Substitutions in a nanobody designed against a cyclophilin TM1367-like protein

The target is a cyclophilin TM1367-like domain-containing protein from Chloroflexota.

Target sequence: MGETKVRFTIDQVTLEGDMNSTELAQHVLKLLPINSNIQTWGDELYFPITSCGETTDISVETVNKGDIAYWPPGNSVCLFWGPTPISEEGEIRPASPVTVIGKVEGDATMLSNVKNGKSITVDLIRDY

Starting nanobody, numbered sequentially along the chain: QVQLQESGGGLVQAGGSLRLSCAASGSIFSIKLMGWYRQAPGKEREFVAAISRGGSTLYADSVKGRFTISRDNAKNTVYLQMNSLKPEDTAVYYCAVRLSSSSGKFYWGQGTQVTVSS

Modelled complex:
């Protein structure tokens, strides 16, 4: 199975993402549609999901702009568009290791205007 | 070499409040992130709250609105104000810190018991 597309909607902002083949990405896809509320932390937003079981997916200490990730301690999906409050120069560093589960298409900095507490929906996109 | 000393745990009735403190000492140059995790019997350790040096806060969804994290950078101390406590909050609470080093490692305290009775 190749990459699967999803749509994130927060207020007036919509972004598409490509979910990868990790076990965690596949878990998230099974939960769609998701309706939740975001928290922001620097140039990151995150929202809780139904708990994931154990996986063999690899965790990383830093991510890239536009990465979609799963953060186990908070049981949350994260979207990154820039540095977090603990990032050093030139890096994007989550509070603790995450698994990259996908990538936002286009310009992730469109998320810079979203506000803490806003609703988010995540929907599966069918390409025809 | 970082030492973490938690205090403030104890027994409290549901609906009550507790304030945890954790002081960090030892070979500390700068602490990027201070926070709290908890572990109930038979469960995995879970995130509770964290606060960056600049004051940006993170909360687990289950405690948001009830718990407030704060820190005193001059004293290298983090606090957790826990209000509207529920029996489900019963756990050992661990202080955790992340130094400015590029290693990304967390240093952990020994834990303090919080028990919430009905």
């Amino acid at each position: 199975m190749g990459e699967t597309k999803v749509r994130f909607t927060i207020d007036q902002v919509t972004l598409e993402g490509d979910m990868n083949s990790t076990e965690l990405a596949q878990h998230v896809l099974k939960l769609l549609p998701i309706n939740s509320n975001i928290q922001t932390w620097g140039d990151e937003l995150y929202f809780p999901i139904t708990s994931c079981g154990e996986t063999t997916d690899i965790s990383v200490e830093t991510v890239n702009k536009g990465d979609i990730a799963y953060w186990p301690p908070g049981n949350s999906v994260c979207l990154f568009w820039g540095p977090t409050p603990i990032s050093e120069e030139g890096e994007i560093r989550p509070a603790s290791p995450v698994t990259v589960i996908g990538k936002v298409e286009g310009d992730a900095t469109m998320l810079s205007n979203v506000k803490n507490g806003k609703s988010i929906t995540v929907d599966l996109i069918r390409d025809y | 070499q970082v030492q973490l000393q938690e205090s403030g745990g104890g027994l409290v009735q549901a609906g009550g409040s507790l304030r945890l403190s954790c002081a960090a000492s030892g070979s500390i140059f700068s602490i990027k992130l201070m926070g709290w995790y908890r572990q109930a019997p038979g469960k995995e350790r879970e995130f509770v709250a964290a606060i960056s040096r600049g004051g940006s806060t993170l909360y687990a969804d289950s405690v948001k609105g009830r718990f407030t994290i704060s820190r005193d950078n001059a004293k290298n101390t983090v606090y957790l104000q826990m209000n509207s406590l529920k029996p489900e909050d019963t756990a050992v609470y661990y202080c955790a810190v992340r130094l400015s080093s590029s290693s990304g490692k967390f240093y952990w305290g020994q834990g303090t018991q919080v028990t919430v009775s009905s």

All structures and effects described here are computed, and none is measured by experiment.

1. The first step, p.Leu33Met, alters a CDR1 leucine of the binder that rests against target Trp41, Ile86 and Ala95. Following this substitution, the binder is predicted to bind less tightly than the baseline, here the starting design. Methionine retains only Ile86, and the pose shifts. Some new contacts form, but binder Lys32 loses its salt bridge to target Glu88 and binder Tyr59 its backbone hydrogen bond to target Gln39. An unbranched side chain probably fills this hydrophobic site less well.

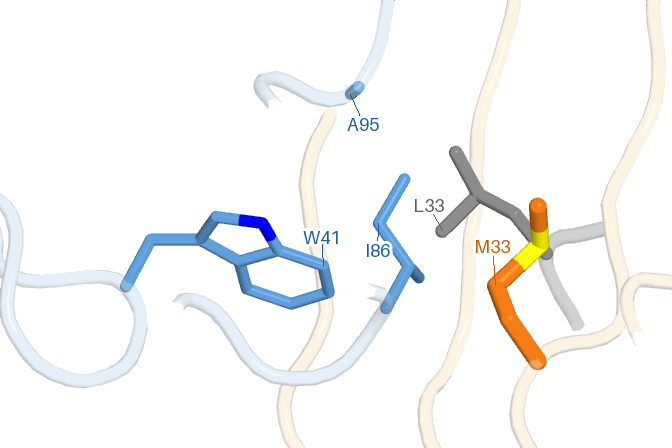
The p.Leu33Met site with target Trp41, Ile86 and Ala95, showing the old side chain in gray, the new in orange and target residues in blue. Here and below, any dashes link polar atoms that lie close in one sampled model; the text counts only contacts that most of the models share.

2. The substitution p.Leu33Ile replaces the same leucine, again in contact with target Trp41, Ile86 and Ala95, with its isomer. The variant is predicted to perform far worse than the baseline. No reliable binding mode emerges, which suggests that shape matters here as well as hydrophobicity.

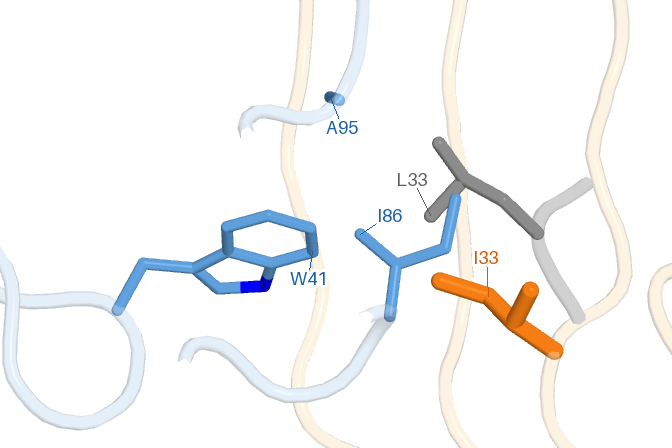
The p.Leu33Ile site with target Trp41, Ile86 and Ala95.

3. In CDR2, p.Ser56Tyr replaces a serine lying against target Pro85. With this substitution, the modelled binder may well bind less avidly. Its placement on the target becomes uncertain, possibly because the aromatic ring needs more room than the site offers.

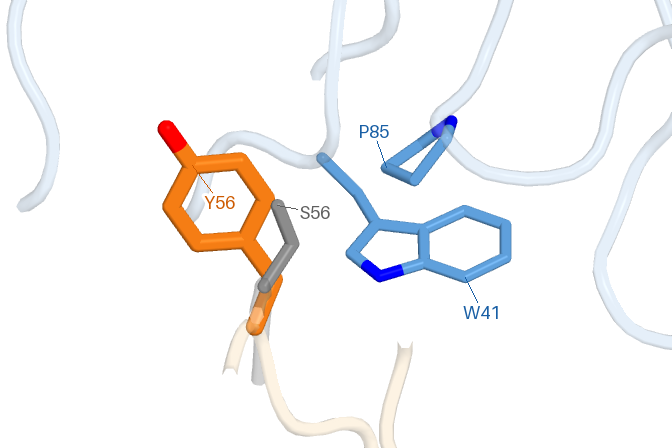
The p.Ser56Tyr site with target Trp41 and Pro85.

4. Also in CDR2, p.Leu58Ala shortens a leucine that packs against target Trp41 and Tyr46. The resulting binder is expected to bind far less tightly. It cannot be positioned with confidence, and a methyl group is presumably too small to cover these aromatic rings.

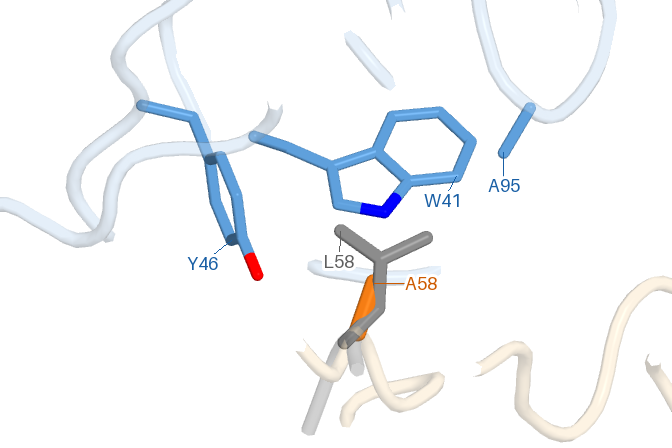
The p.Leu58Ala site with target Trp41, Tyr46 and Ala95.

5. The CDR3 substitution p.Arg98Gly removes an arginine that forms a salt bridge with target Glu61, contacts Ile86 and hydrogen-bonds to the backbone of Pro94 and Ala95, while lying near the like-charged Arg93. Against the target, the variant's computed performance is far worse than the baseline's. No dependable pose remains. Glycine supplies none of these side-chain interactions and may also loosen the loop.

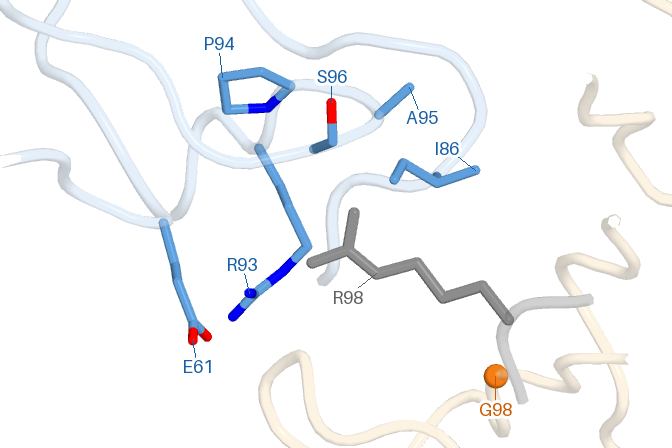
The p.Arg98Gly site with target Glu61, Arg93, Pro94 and Ala95.

6. With p.Ser52Ala, a CDR2 serine that only grazes target Pro85 and Ile86 loses its hydroxyl. This binder may well bind more avidly, according to the prediction, and it becomes the baseline. Alanine touches the same residues just as lightly, so the contacts do not explain the gain, although a methyl group may suit these nonpolar neighbours better.

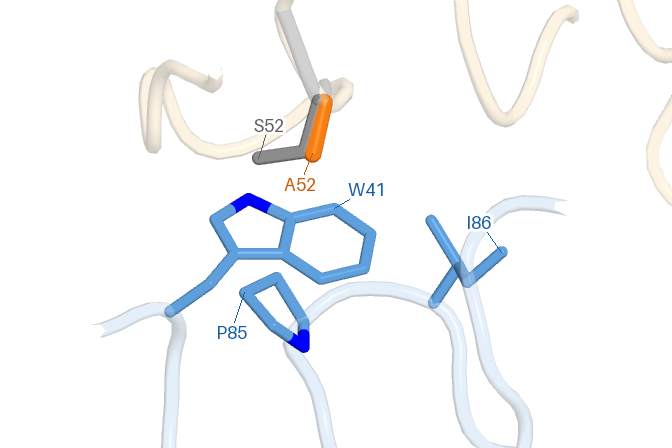
The p.Ser52Ala site with target Trp41, Pro85 and Ile86.

7. In CDR1, p.Lys32Trp replaces a lysine that pairs with target Glu88, lies against Ile86 and hydrogen-bonds to its backbone, with the positive Arg93 nearby. Following the substitution, predicted binding is far weaker. The complex has no well-defined arrangement, plausibly because a rigid, neutral indole cannot stand in for a flexible chain with a charged tip.

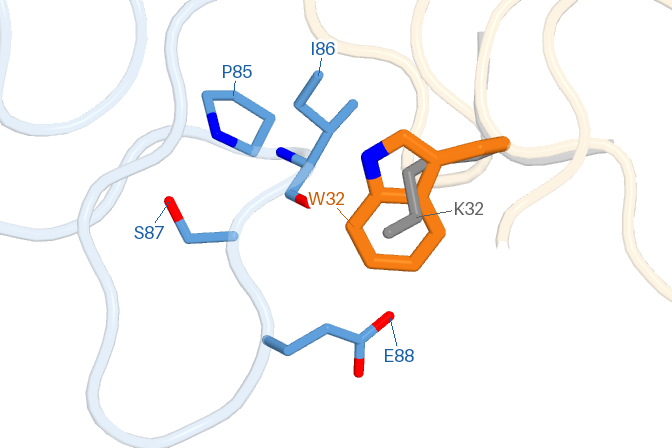
The p.Lys32Trp variant laid onto the earlier design's pose, with target Pro85, Ile86, Ser87 and Glu88.

8. The substitution p.Leu58Ile returns to the binder leucine that covers target Trp41 and Tyr46. The variant is computed to perform worse than the baseline. Isoleucine keeps both partners and also reaches target Trp71, so lost contacts are not the explanation. Given the larger penalty for alanine, the site seems to need bulk, preferably in leucine's shape.

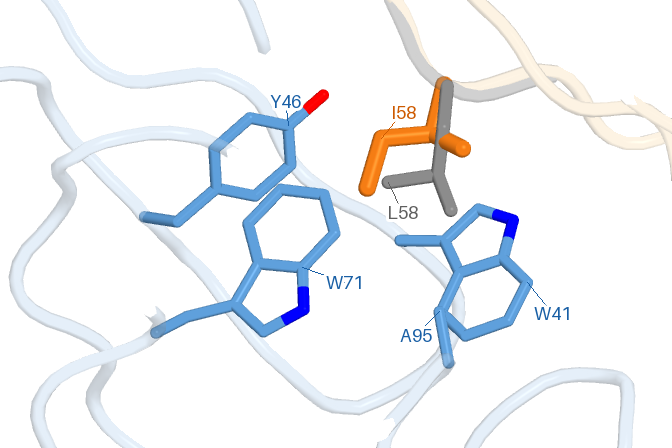
The p.Leu58Ile site with target Trp41, Tyr46 and Trp71.

9. Next, p.Ser56Met lengthens the binder serine adjoining target Pro85. With methionine, the binder is expected to bind far less avidly. As with tyrosine, no trustworthy pose is found. Since a flexible chain and an aromatic ring are both disfavored, limited space is the likely common cause.

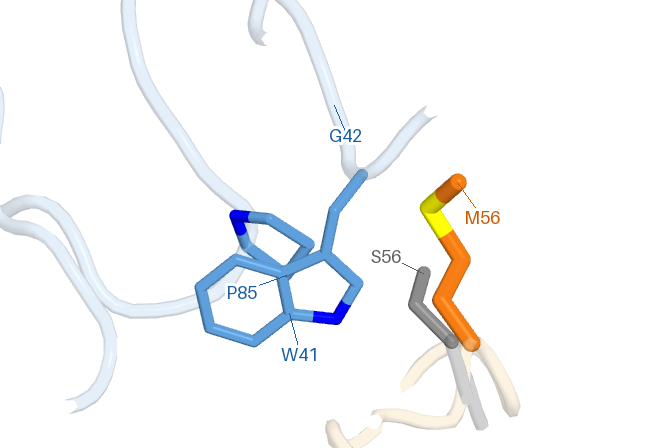
The p.Ser56Met site with target Trp41, Gly42 and Pro85.

10. The substitution p.Leu33Met is now made on the baseline carrying Ala52, where the leucine still meets target Trp41, Ile86 and Ala95. The binder is again predicted to bind less tightly. Methionine keeps only Ile86 and the binder shifts, breaking backbone hydrogen bonds from its Phe47 to target Pro73 and from its Tyr59 to target Gln39 and Tyr46. Leucine thus appears to help seat the wider interface.

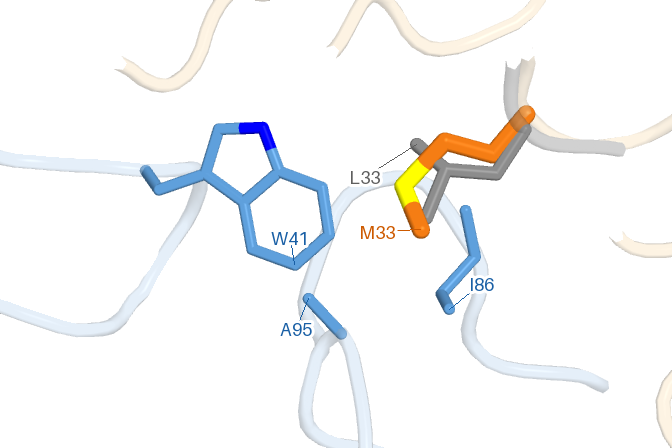
The p.Leu33Met site in the Ala52 background, with target Trp41, Ile86 and Ala95.

11. On the same baseline, p.Leu33Ile likewise replaces the leucine facing target Trp41, Ile86 and Ala95. In the model, this variant performs worse than the baseline. A pose is retained this time, with isoleucine contacting Trp41 and Ile86 but not Ala95. Branching nearer the backbone probably leaves part of the site unfilled.

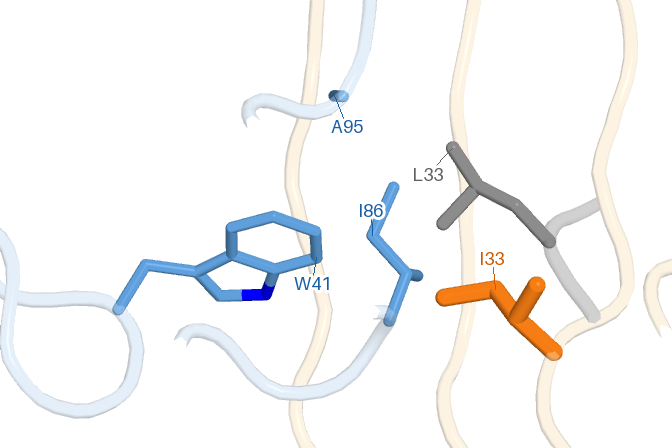
The p.Leu33Ile site in the Ala52 background, with target Trp41, Ile86 and Ala95.

12. In CDR3, p.Ser103Arg changes a serine that has no persistent contact with the target. The modelled binder may well bind much as before, and the baseline stands. Arginine finds no lasting partner either, so its charge probably faces solvent.

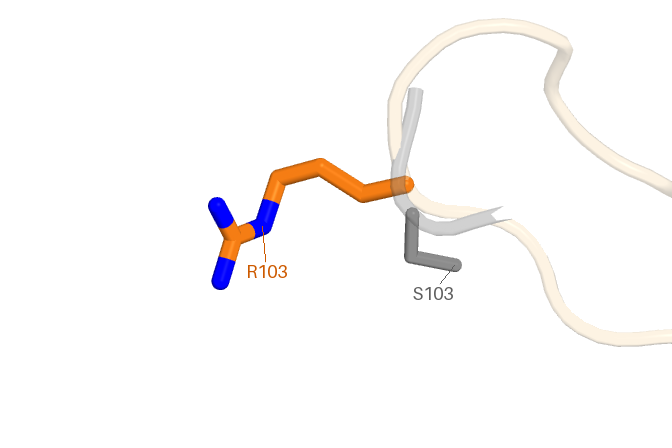
The p.Ser103Arg site, with no target residue near enough to be drawn.

13. The CDR2 substitution p.Thr57Val exchanges the hydroxyl of a threonine at the edge of target Trp41 for a methyl group. The binder is predicted to bind about as tightly as the baseline, which is kept. Valine has a similar shape and the same marginal contact, suggesting that the hydroxyl matters little.

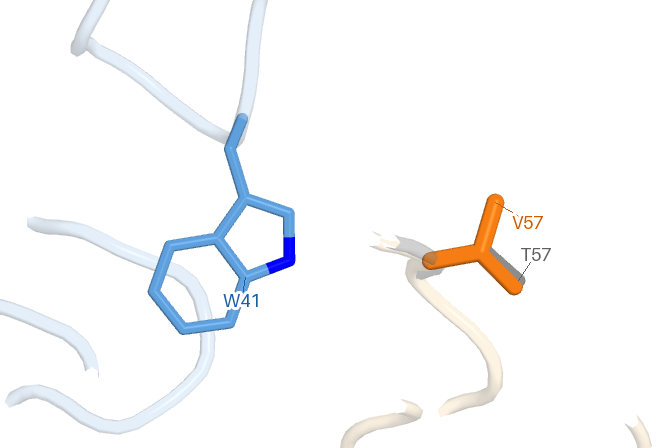
The p.Thr57Val site with target Trp41.

14. With p.Phe106Asn, a CDR3 phenylalanine resting on target Ser96 becomes smaller and polar. The variant is predicted to perform on par with the baseline and is not adopted. Asparagine makes no stable contact, and binder Tyr59 loses its backbone hydrogen bond to target Tyr46. However, binder Arg98 now meets target Ser96 and the backbone of binder Gly104 bonds to target Glu61, which may offset the losses.

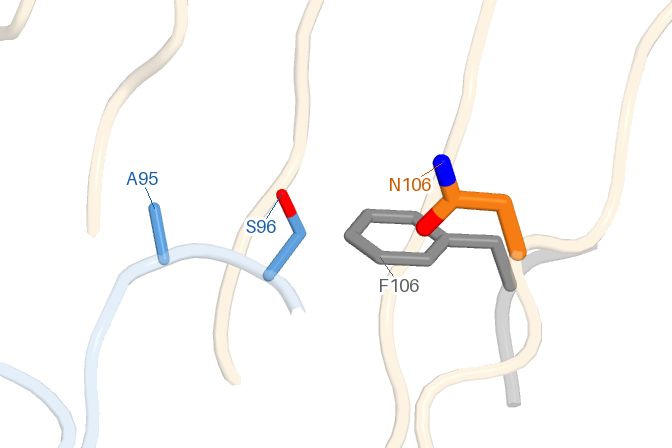
The p.Phe106Asn site with target Ala95 and Ser96.

15. The substitution p.Thr57Ala shortens the binder threonine that brushes target Trp41. With alanine, the binder is expected to bind far more avidly, and this design becomes the baseline. The direct contact remains slight, but neighbouring binder Ser56 gains a backbone hydrogen bond to Trp41. Because valine made little difference, the likely benefit lies in removing the β-branch, which may let the CDR2 backbone settle against the target.

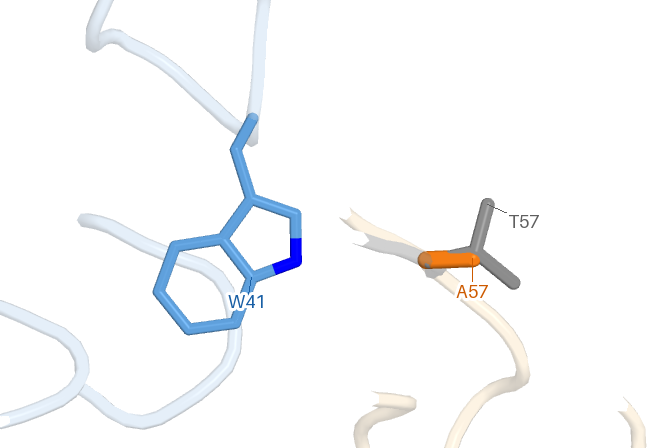
The p.Thr57Ala site with target Trp41.

16. In p.Arg98Trp, tryptophan replaces the binder arginine that here pairs with target Glu61 and bonds to the Ala95 backbone, close to Arg93. Following this substitution, computed binding is less tight. The indole only skims target Ala95 and Ser96. Binder Tyr37 also loses its packing against target Pro73, binder Phe47 its backbone bond to that proline, and binder Phe106 its contact with Ser96. Together with the glycine result, this suggests that the site needs arginine's charge and hydrogen-bond donors rather than bulk alone.

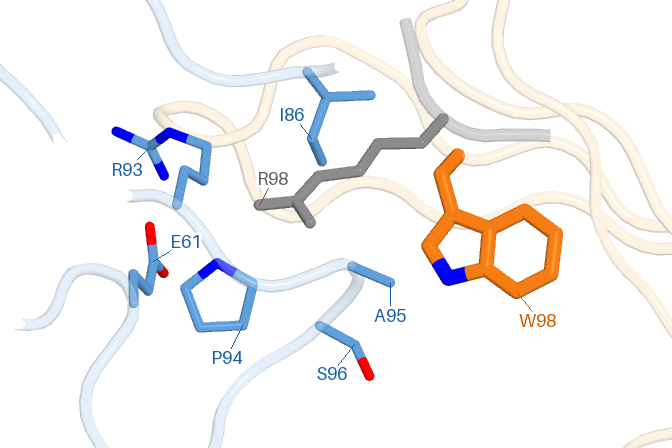
The p.Arg98Trp site with target Glu61, Arg93, Ala95 and Ser96.

17. The CDR3 substitution p.Ser100Arg alters a serine with no sustained target contact. The variant's predicted performance matches the baseline, which is retained. The new arginine approaches target Glu88 without forming a salt bridge, and binder Arg98 gains packing against target Ile86 and Arg93. These additions apparently contribute little.

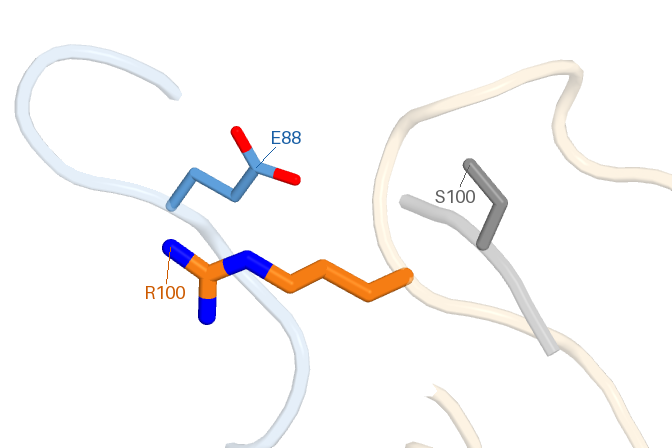
The p.Ser100Arg site with target Glu88.

The best design is p.Ser52Ala/p.Thr57Ala. It is predicted to bind far better than the starting nanobody, through a confidently modelled interface.

Final sequence: QVQLQESGGGLVQAGGSLRLSCAASGSIFSIKLMGWYRQAPGKEREFVAAIARGGSALYADSVKGRFTISRDNAKNTVYLQMNSLKPEDTAVYYCAVRLSSSSGKFYWGQGTQVTVSS

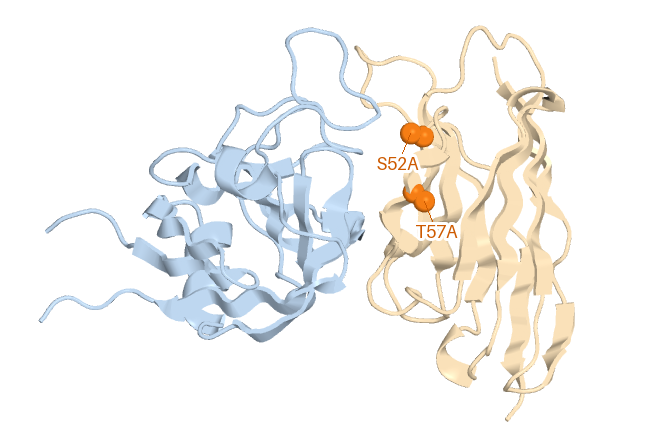
The final complex, with the target in pale blue, the binder in pale orange and the side chains that differ from the start as orange spheres.

Against this target, the predictions favor a hydrophobic centre supported by specific charge pairs. Leucine is preferred at binder position 33, against target Trp41, Ile86 and Ala95, and at 58, against target Trp41, Tyr46 and Trp71. Binder Lys32 and Arg98 supply positive charges for target Glu88 and Glu61, respectively, and hydrogen-bond to the target backbone. In CDR2, small side chains are favored near target Pro85 and Trp41: alanine at 52 and 57, and serine at 56. Binder Tyr37, Phe47, Tyr59, Asp61 and Lys64 extend the modelled interface but remain untested, while the substitutions tried at 100, 103 and 106 make little difference. The predictions argue against methionine or isoleucine at 33, alanine or isoleucine at 58, large side chains at 56, β-branching at 57, and loss of the charged residues at 32 and 98.